The target is phage tail protein: MAQSTILAAGVTAATSTDIDINNSQTVNVGIFGADGARLPRNVSFLIVMDTPDAPIPIAQIGLMSPVINLSGPGTFRVIRPAYTGAAFGVFLDGHG

The starting antibody Fv, with each chain numbered sequentially, is: VH: QVQLKESGPGLVAPSQSLSITCTVSGFSLTSNNVNWVRQPPGKGLEWLGMITSDGDTAYNSALKSRLSISKDNSKSQVFLKMNSLHTDDTARYYCARYGDKGMDYWGQGTTLTVSS VL: DIQMTQSPASLSASVGETVTITCRASGNIYDALAWYQQKQGKSPQLLVYYGSSLADGVPSRFSGSGSGTQYSLKINSLQPEDFGSYYCQHKNIYSVTFGGGTKLEIK

All structures and effects on binding described here are computed, not measured.

The first trial puts asparagine in place of light-chain Tyr94, in CDR-L3, and predicted binding is weaker. A large aromatic ring gives way to a small amide, but neither version can be placed reliably on the target, so contacts cannot explain the result. The starting design is kept.

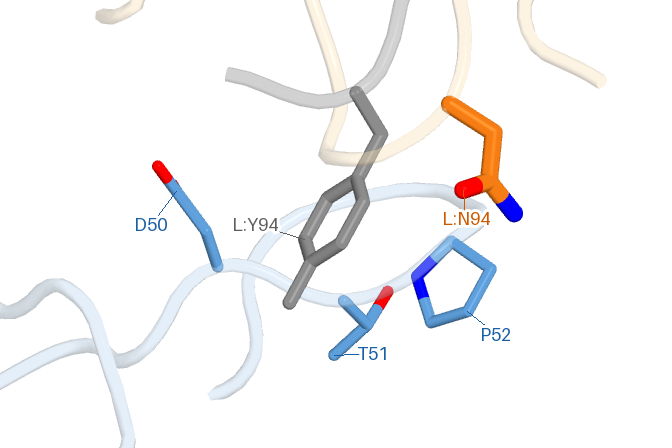
Asparagine in place of light-chain Tyr94, with the old side chain gray, the new one orange, and target Asp50, Thr51 and Pro52 blue. Throughout, dashed lines are the polar contacts of just the one model drawn; the description keeps to bonds found in a majority of the models.

Aspartate in place of light-chain Asn92, in the same loop, also comes out behind in the prediction. The change adds a negative charge with little difference in shape. The binding geometry remains uncertain, and the change is dropped.

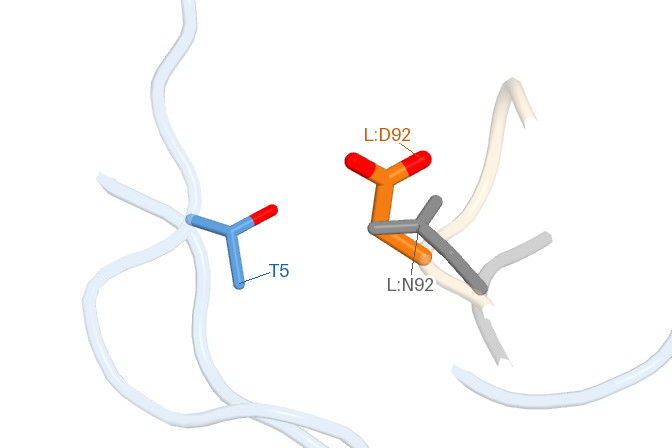
Aspartate in place of light-chain Asn92, with target Thr5 and the old binder laid onto the new pose.

With arginine in place of light-chain Tyr30, in CDR-L1, predicted affinity is lower. A flexible, positively charged side chain replaces the ring, again with no dependable model of the complex to say why that matters. The starting design remains the best so far.

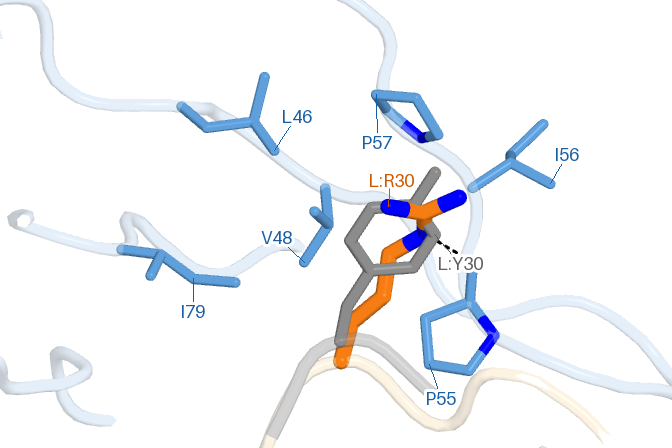
Arginine in place of light-chain Tyr30, shown with target Leu46, Val48, Pro55 and Ile79.

Arginine in place of light-chain Ile93, in CDR-L3, is computed to be highly favorable. Where the isoleucine version has no settled position, this one has a defined interface. Arg93 lies against target Asp50, Gly74 and Thr75, hydrogen bonding to Thr75 and the Gly74 backbone, while its own backbone bonds to Asp50. Arginine's reach and hydrogen-bond donors, which the isoleucine side chain lacks, probably anchor the loop on this polar patch. This becomes the best design so far, and Arg93 is carried forward.

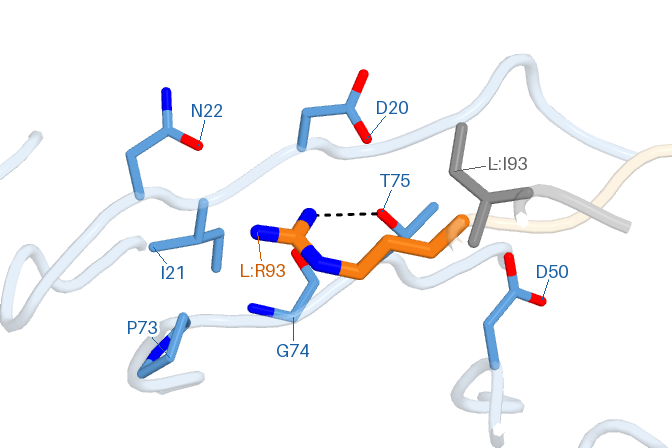
Arginine in place of light-chain Ile93, among target residues including Asp20, Asp50, Gly74 and Thr75.

The next trial combines tyrosine in place of heavy-chain Ala58, phenylalanine in place of heavy-chain Met103, glycine in place of light-chain Ala32 and phenylalanine in place of light-chain Asn92. Predicted binding is much weaker, and the set is discarded. Beforehand, neither heavy-chain residue has a consistent target contact, Ala32 grazes target Arg77, and Asn92 rests on target Asp50 while hydrogen bonding to the backbone of Thr51 and Asp53. Afterward, the antibody has no reliable placement. Crowding by the new rings or a looser CDR-L1 could contribute, but the causes cannot be separated.

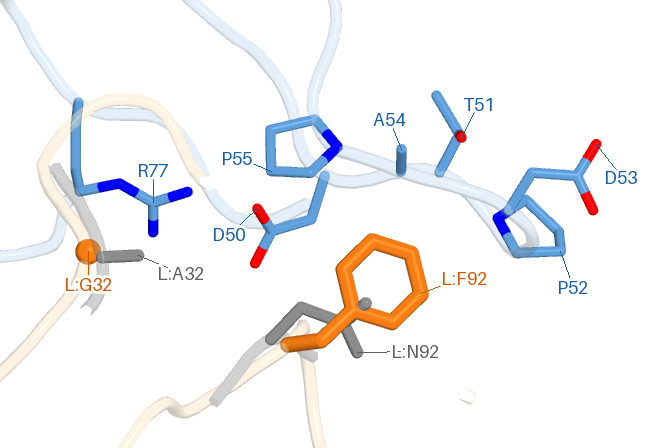
Phenylalanine in place of light-chain Asn92 and glycine in place of light-chain Ala32, with target Asp50 through Pro55 and Arg77.

Serine in place of heavy-chain Asp100 is tried with three light-chain changes: methionine in place of Ile29, tryptophan in place of Tyr50 and phenylalanine in place of Tyr94. The combination is predicted to impair binding severely. In the best design so far, Tyr50 of CDR-L2 sits against target Thr17 and Arg77 and hydrogen bonds to the Asp18 backbone. Tyr94 covers target Asp50, Thr51 and Pro52, the Ile29 backbone bonds to target Arg77, and Asp100 just reaches target Thr17. The variant has no trustworthy pose, so the loss of Tyr50's hydroxyl is only one possible cause.

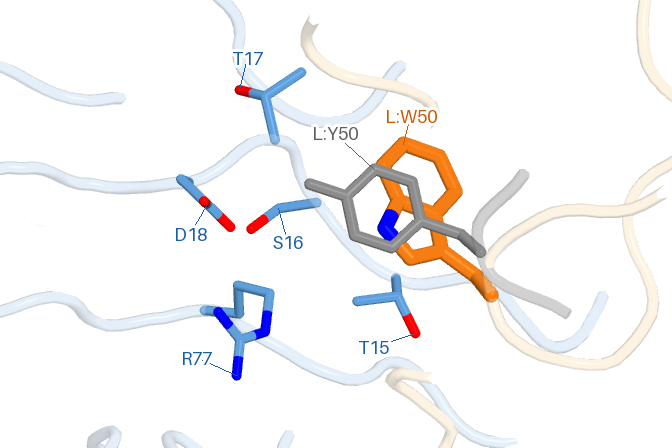
Tryptophan in place of light-chain Tyr50, with target Thr15 through Asp18 and Arg77.

A trial confined to the light chain puts arginine in place of Ile29, Lys91 and Tyr94, and leucine in place of Asp31. It comes out far behind in the prediction. Before the changes, Lys91 forms a salt bridge with target Asp18 and Asp31 hydrogen bonds to target Thr15, alongside the Ile29 and Tyr94 contacts. No clear interface emerges afterward. Although the site holds several aspartates, simply adding positive charge does not appear to suit it.

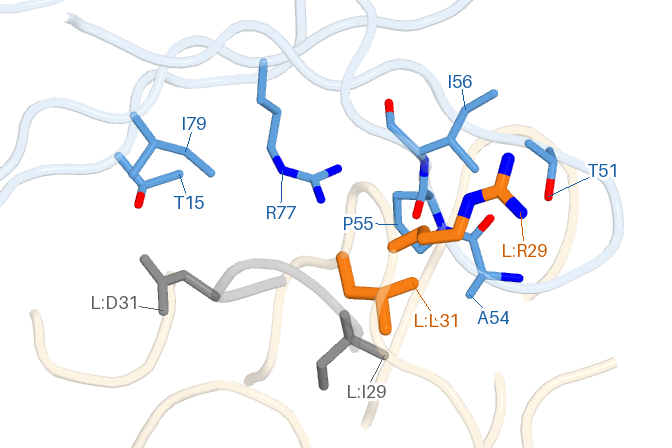
Arginine in place of light-chain Ile29 and leucine in place of light-chain Asp31, laid onto the earlier pose with target Thr15, Pro55, Arg77 and Ile79.

Leucine in place of heavy-chain Asp54, phenylalanine in place of heavy-chain Asp100, leucine in place of light-chain Tyr30 and tyrosine in place of light-chain Asp31 are together computed to be unfavorable. Tyr30 spans a hydrophobic patch of target Leu46, Val48, Pro55 and Ile79, and its backbone bonds to Arg77. The smaller leucine keeps only Val48 and Pro55. Tyr31 picks up target Ile79 but gives up Thr15, and Leu54 loses a hydrogen bond to target Asn22.

Phe100 does settle against target Thr17, but light-chain Tyr50 loses both that contact and its bond to target Asp18, and light-chain Ile29 loses its bond to target Arg77. The new nonpolar contacts seem a poor exchange for those given up.

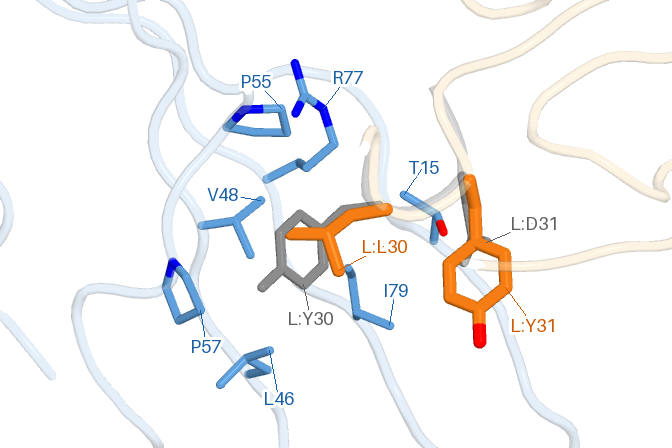
Leucine in place of light-chain Tyr30 and tyrosine in place of light-chain Asp31, with target Thr15, Leu46, Val48, Pro55 and Ile79.

Next, asparagine in place of heavy-chain Asp54 joins three light-chain changes: lysine in place of Asn28, arginine in place of Asp31 and aspartate in place of Asn92. Predicted affinity is far lower. Asn28 originally only brushes target Ala54 and Pro55, whereas the other three residues make hydrogen bonds to the target. The variant cannot be positioned with confidence. Repulsion between Asp92 and target Asp50 or Asp53 is plausible, but every change here alters charge, so none can be singled out.

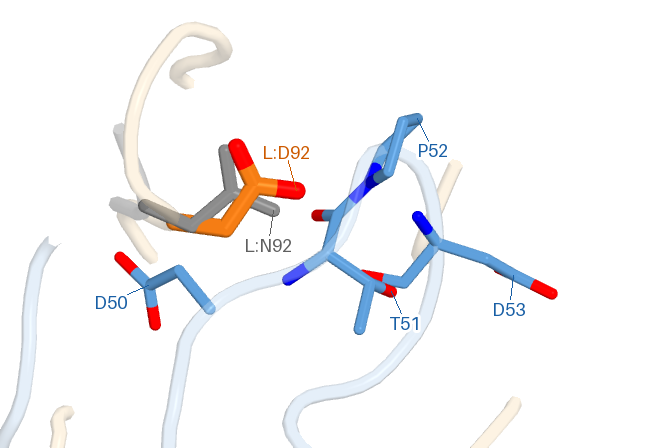
Aspartate in place of light-chain Asn92, laid onto the earlier pose with target Asp50 through Asp53.

Lysine in place of light-chain Arg93 is predicted to impair binding. Lysine retains the backbone hydrogen bond to target Asp50 and still lies against Asp50 and Thr75, but it loses contact with Gly74 and the hydrogen bond to Thr75. Since both side chains are positive, the result suggests that arginine's broad guanidinium group, able to donate several hydrogen bonds, matters beyond its charge. Arg93 stays.

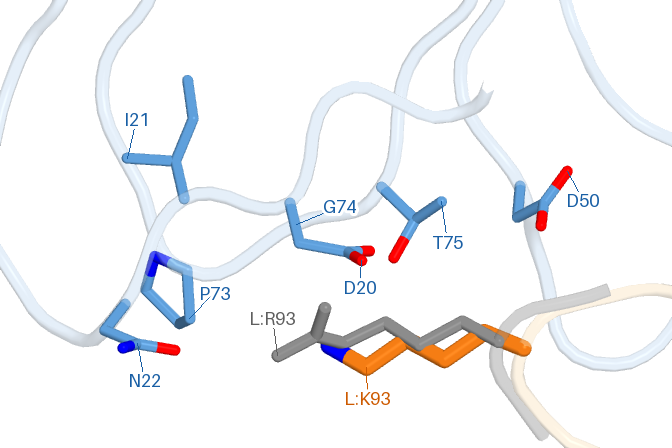
Lysine in place of light-chain Arg93, shown with target Asp50, Pro73, Gly74 and Thr75.

Another trial puts glycine in place of both heavy-chain Asp100 and light-chain Tyr30, serine in place of light-chain Asp31 and threonine in place of light-chain Tyr50. Predicted binding is weaker. Gly30 leaves most of the hydrophobic patch uncovered, Ser31 only skims target Thr15, and Thr50 contacts Thr15 instead of Thr17, Asp18 and Arg77. Light-chain Ile2 also leaves target Ala54, while light-chain Ile29 and Asn92 lose their bonds to target Arg77 and Asp53, respectively.

CDR-H3 gains contacts: Gly100 makes a backbone-to-backbone hydrogen bond with target Asp18, heavy-chain Tyr98 also bonds to Asp18, and heavy-chain Lys101 meets target Thr17. These apparently fail to make up for the light-chain losses.

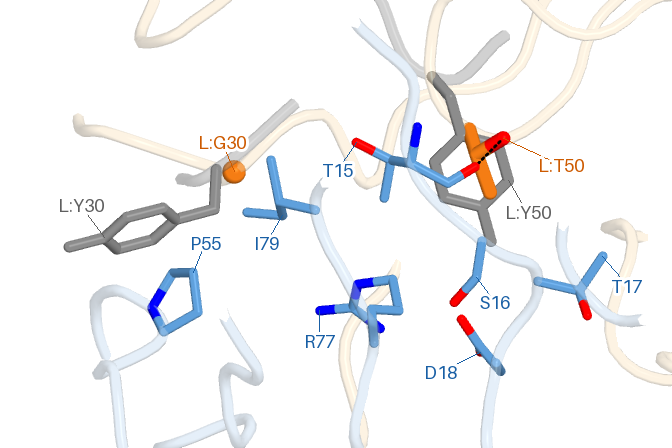
Glycine in place of light-chain Tyr30 and threonine in place of light-chain Tyr50, with target Thr15 through Asp18, Pro55, Arg77 and Ile79.

The light chain then receives tryptophan in place of Ile29, histidine in place of both Tyr50 and Arg93, and glutamate in place of Tyr94. This set is computed to be strongly unfavorable. It removes the arginine that bonds to target Gly74 and Thr75 along with two contacting tyrosines, and no credible pose remains. Glutamate near target Asp50 may add repulsion, though the trial does not isolate it.

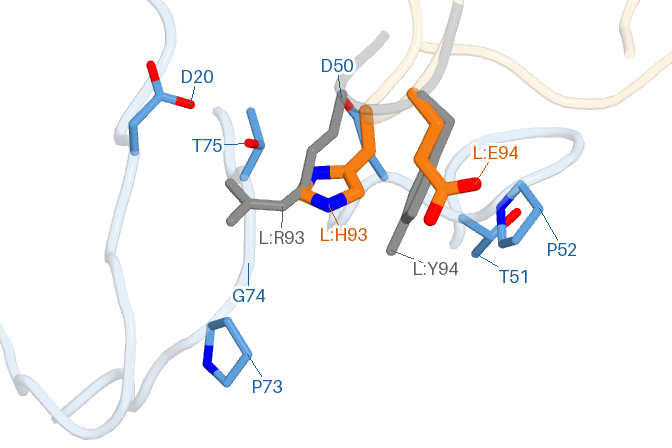
Histidine in place of light-chain Arg93 and glutamate in place of light-chain Tyr94, laid onto the earlier pose with target Asp50, Pro52, Gly74 and Thr75.

Tyrosine in place of heavy-chain Thr52, in CDR-H2, leaves predicted affinity about the same. Threonine has no lasting contact, whereas the longer tyrosine reaches target Asp20, and heavy-chain Asn33 gains a hydrogen bond to that residue. Meanwhile, light-chain Ile29 and Tyr30 lose their backbone bonds to target Arg77, and light-chain Asp31 loses its bond to target Thr15. Gains and losses may cancel, and the change is not kept.

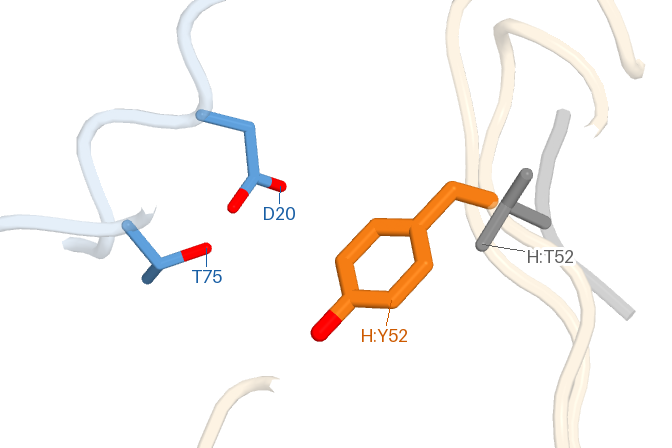
Tyrosine in place of heavy-chain Thr52, with target Asp20 and Thr75.

With lysine in place of light-chain Ile29, predicted binding is much weaker. Ile29 contacts target Arg77 only through its backbone, which lysine could in principle also do, yet the variant has no dependable placement. This side chain commonly points inward in antibodies, so a charge here may disturb the shape of CDR-L1. The best design so far still carries Arg93 as its only change.

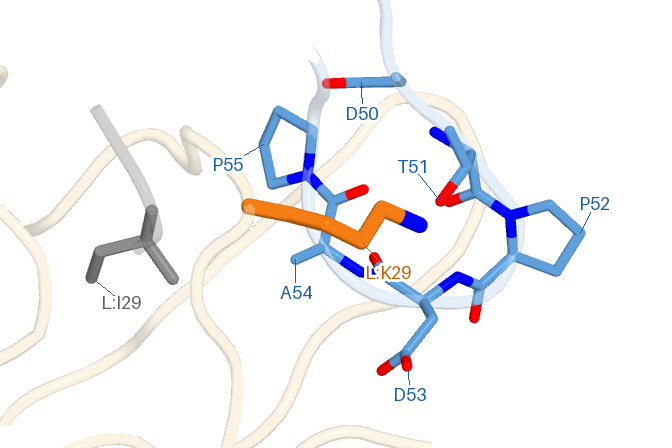
Lysine in place of light-chain Ile29, laid onto the earlier pose with target Asp50 through Pro55.

Serine in place of light-chain Asn92 comes out roughly level in the prediction. Serine still rests on target Asp50 but lacks asparagine's hydrogen bonds to the backbone of Thr51 and Asp53. Those bonds therefore seem to contribute little, perhaps because they merely replace bonds to water. The best design so far is unchanged.

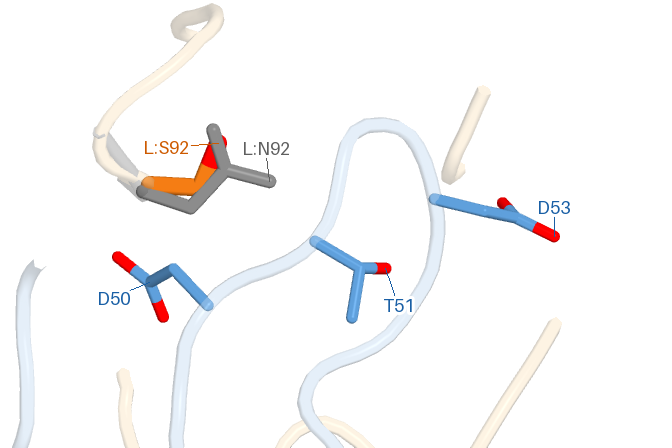
Serine in place of light-chain Asn92, with target Asp50, Thr51 and Asp53.

Tyrosine in place of heavy-chain Thr52 and serine in place of light-chain Asn92 return, now with lysine in place of heavy-chain Ser53 and asparagine in place of light-chain Ser52. Together they are predicted to improve binding, and all four are kept. Heavy-chain Tyr52 and Asn33 again engage target Asp20, but this time the CDR-L1 hydrogen bonds to target Arg77 and Thr15 survive. Lys53 lightly touches target Asp20 and Asn22, where serine had no regular contact. Ser92 stays against target Asp50, and light-chain position 52 has no stable contact before or after. Lysine's charge may complement Asp20, but the gain can be assigned only to the combination.

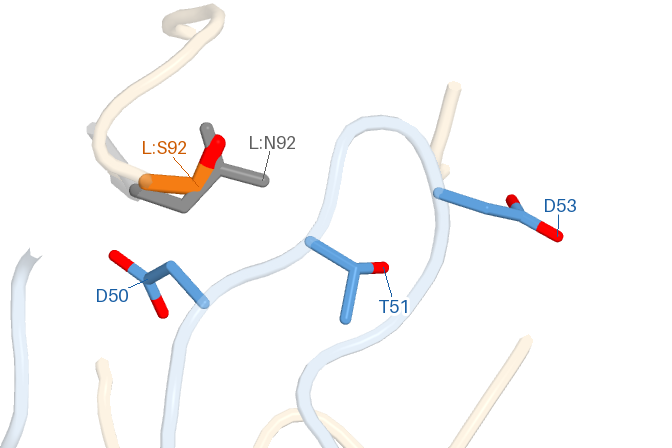
Serine in place of light-chain Asn92 in the combined variant, with target Asp50, Thr51 and Asp53.

This design is the best overall, with far stronger predicted binding than the start and an interface modelled with moderate confidence: VH: QVQLKESGPGLVAPSQSLSITCTVSGFSLTSNNVNWVRQPPGKGLEWLGMIYKDGDTAYNSALKSRLSISKDNSKSQVFLKMNSLHTDDTARYYCARYGDKGMDYWGQGTTLTVSS VL: DIQMTQSPASLSASVGETVTITCRASGNIYDALAWYQQKQGKSPQLLVYYGNSLADGVPSRFSGSGSGTQYSLKINSLQPEDFGSYYCQHKSRYSVTFGGGTKLEIK

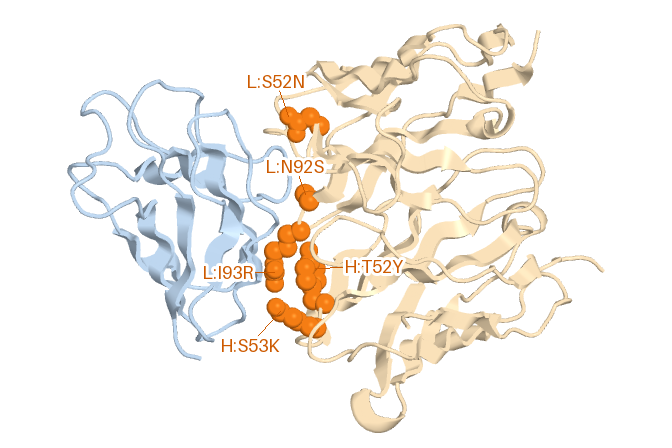
The whole final complex, with the target pale blue, the binder pale orange, and side chains that differ from the start as orange spheres.

Against this target, the predictions favor an interface carried mainly by the light chain. The clearest preference is for arginine at light-chain position 93, against target Asp50, Gly74 and Thr75, where both isoleucine and lysine fall behind. The modelled interface also uses three light-chain tyrosines: Tyr30 over the target's hydrophobic patch around Val48 and Ile79, Tyr50 by target Thr17, Asp18 and Arg77, and Tyr94 along target Asp50 to Pro52. Light-chain Asp31 and Lys91 supply polar partners for target Thr15 and Asp18. Support for these five is less direct, since it comes largely from combined changes.

The predictions also favor keeping the hydrophobic Ile29 in the light chain, and a small, neutral polar residue, serine or asparagine, at light-chain position 92. Heavy-chain Asn33, Tyr52, Lys53 and Asp54 extend the interface to target Asp20 and Asn22, although Tyr52 alone brings no computed gain. The changes to avoid are a positive charge at light-chain position 29 and, more tentatively, acidic residues facing target Asp50, smaller side chains in place of the light-chain tyrosines, and nonpolar replacements that sacrifice hydrogen bonds to the target.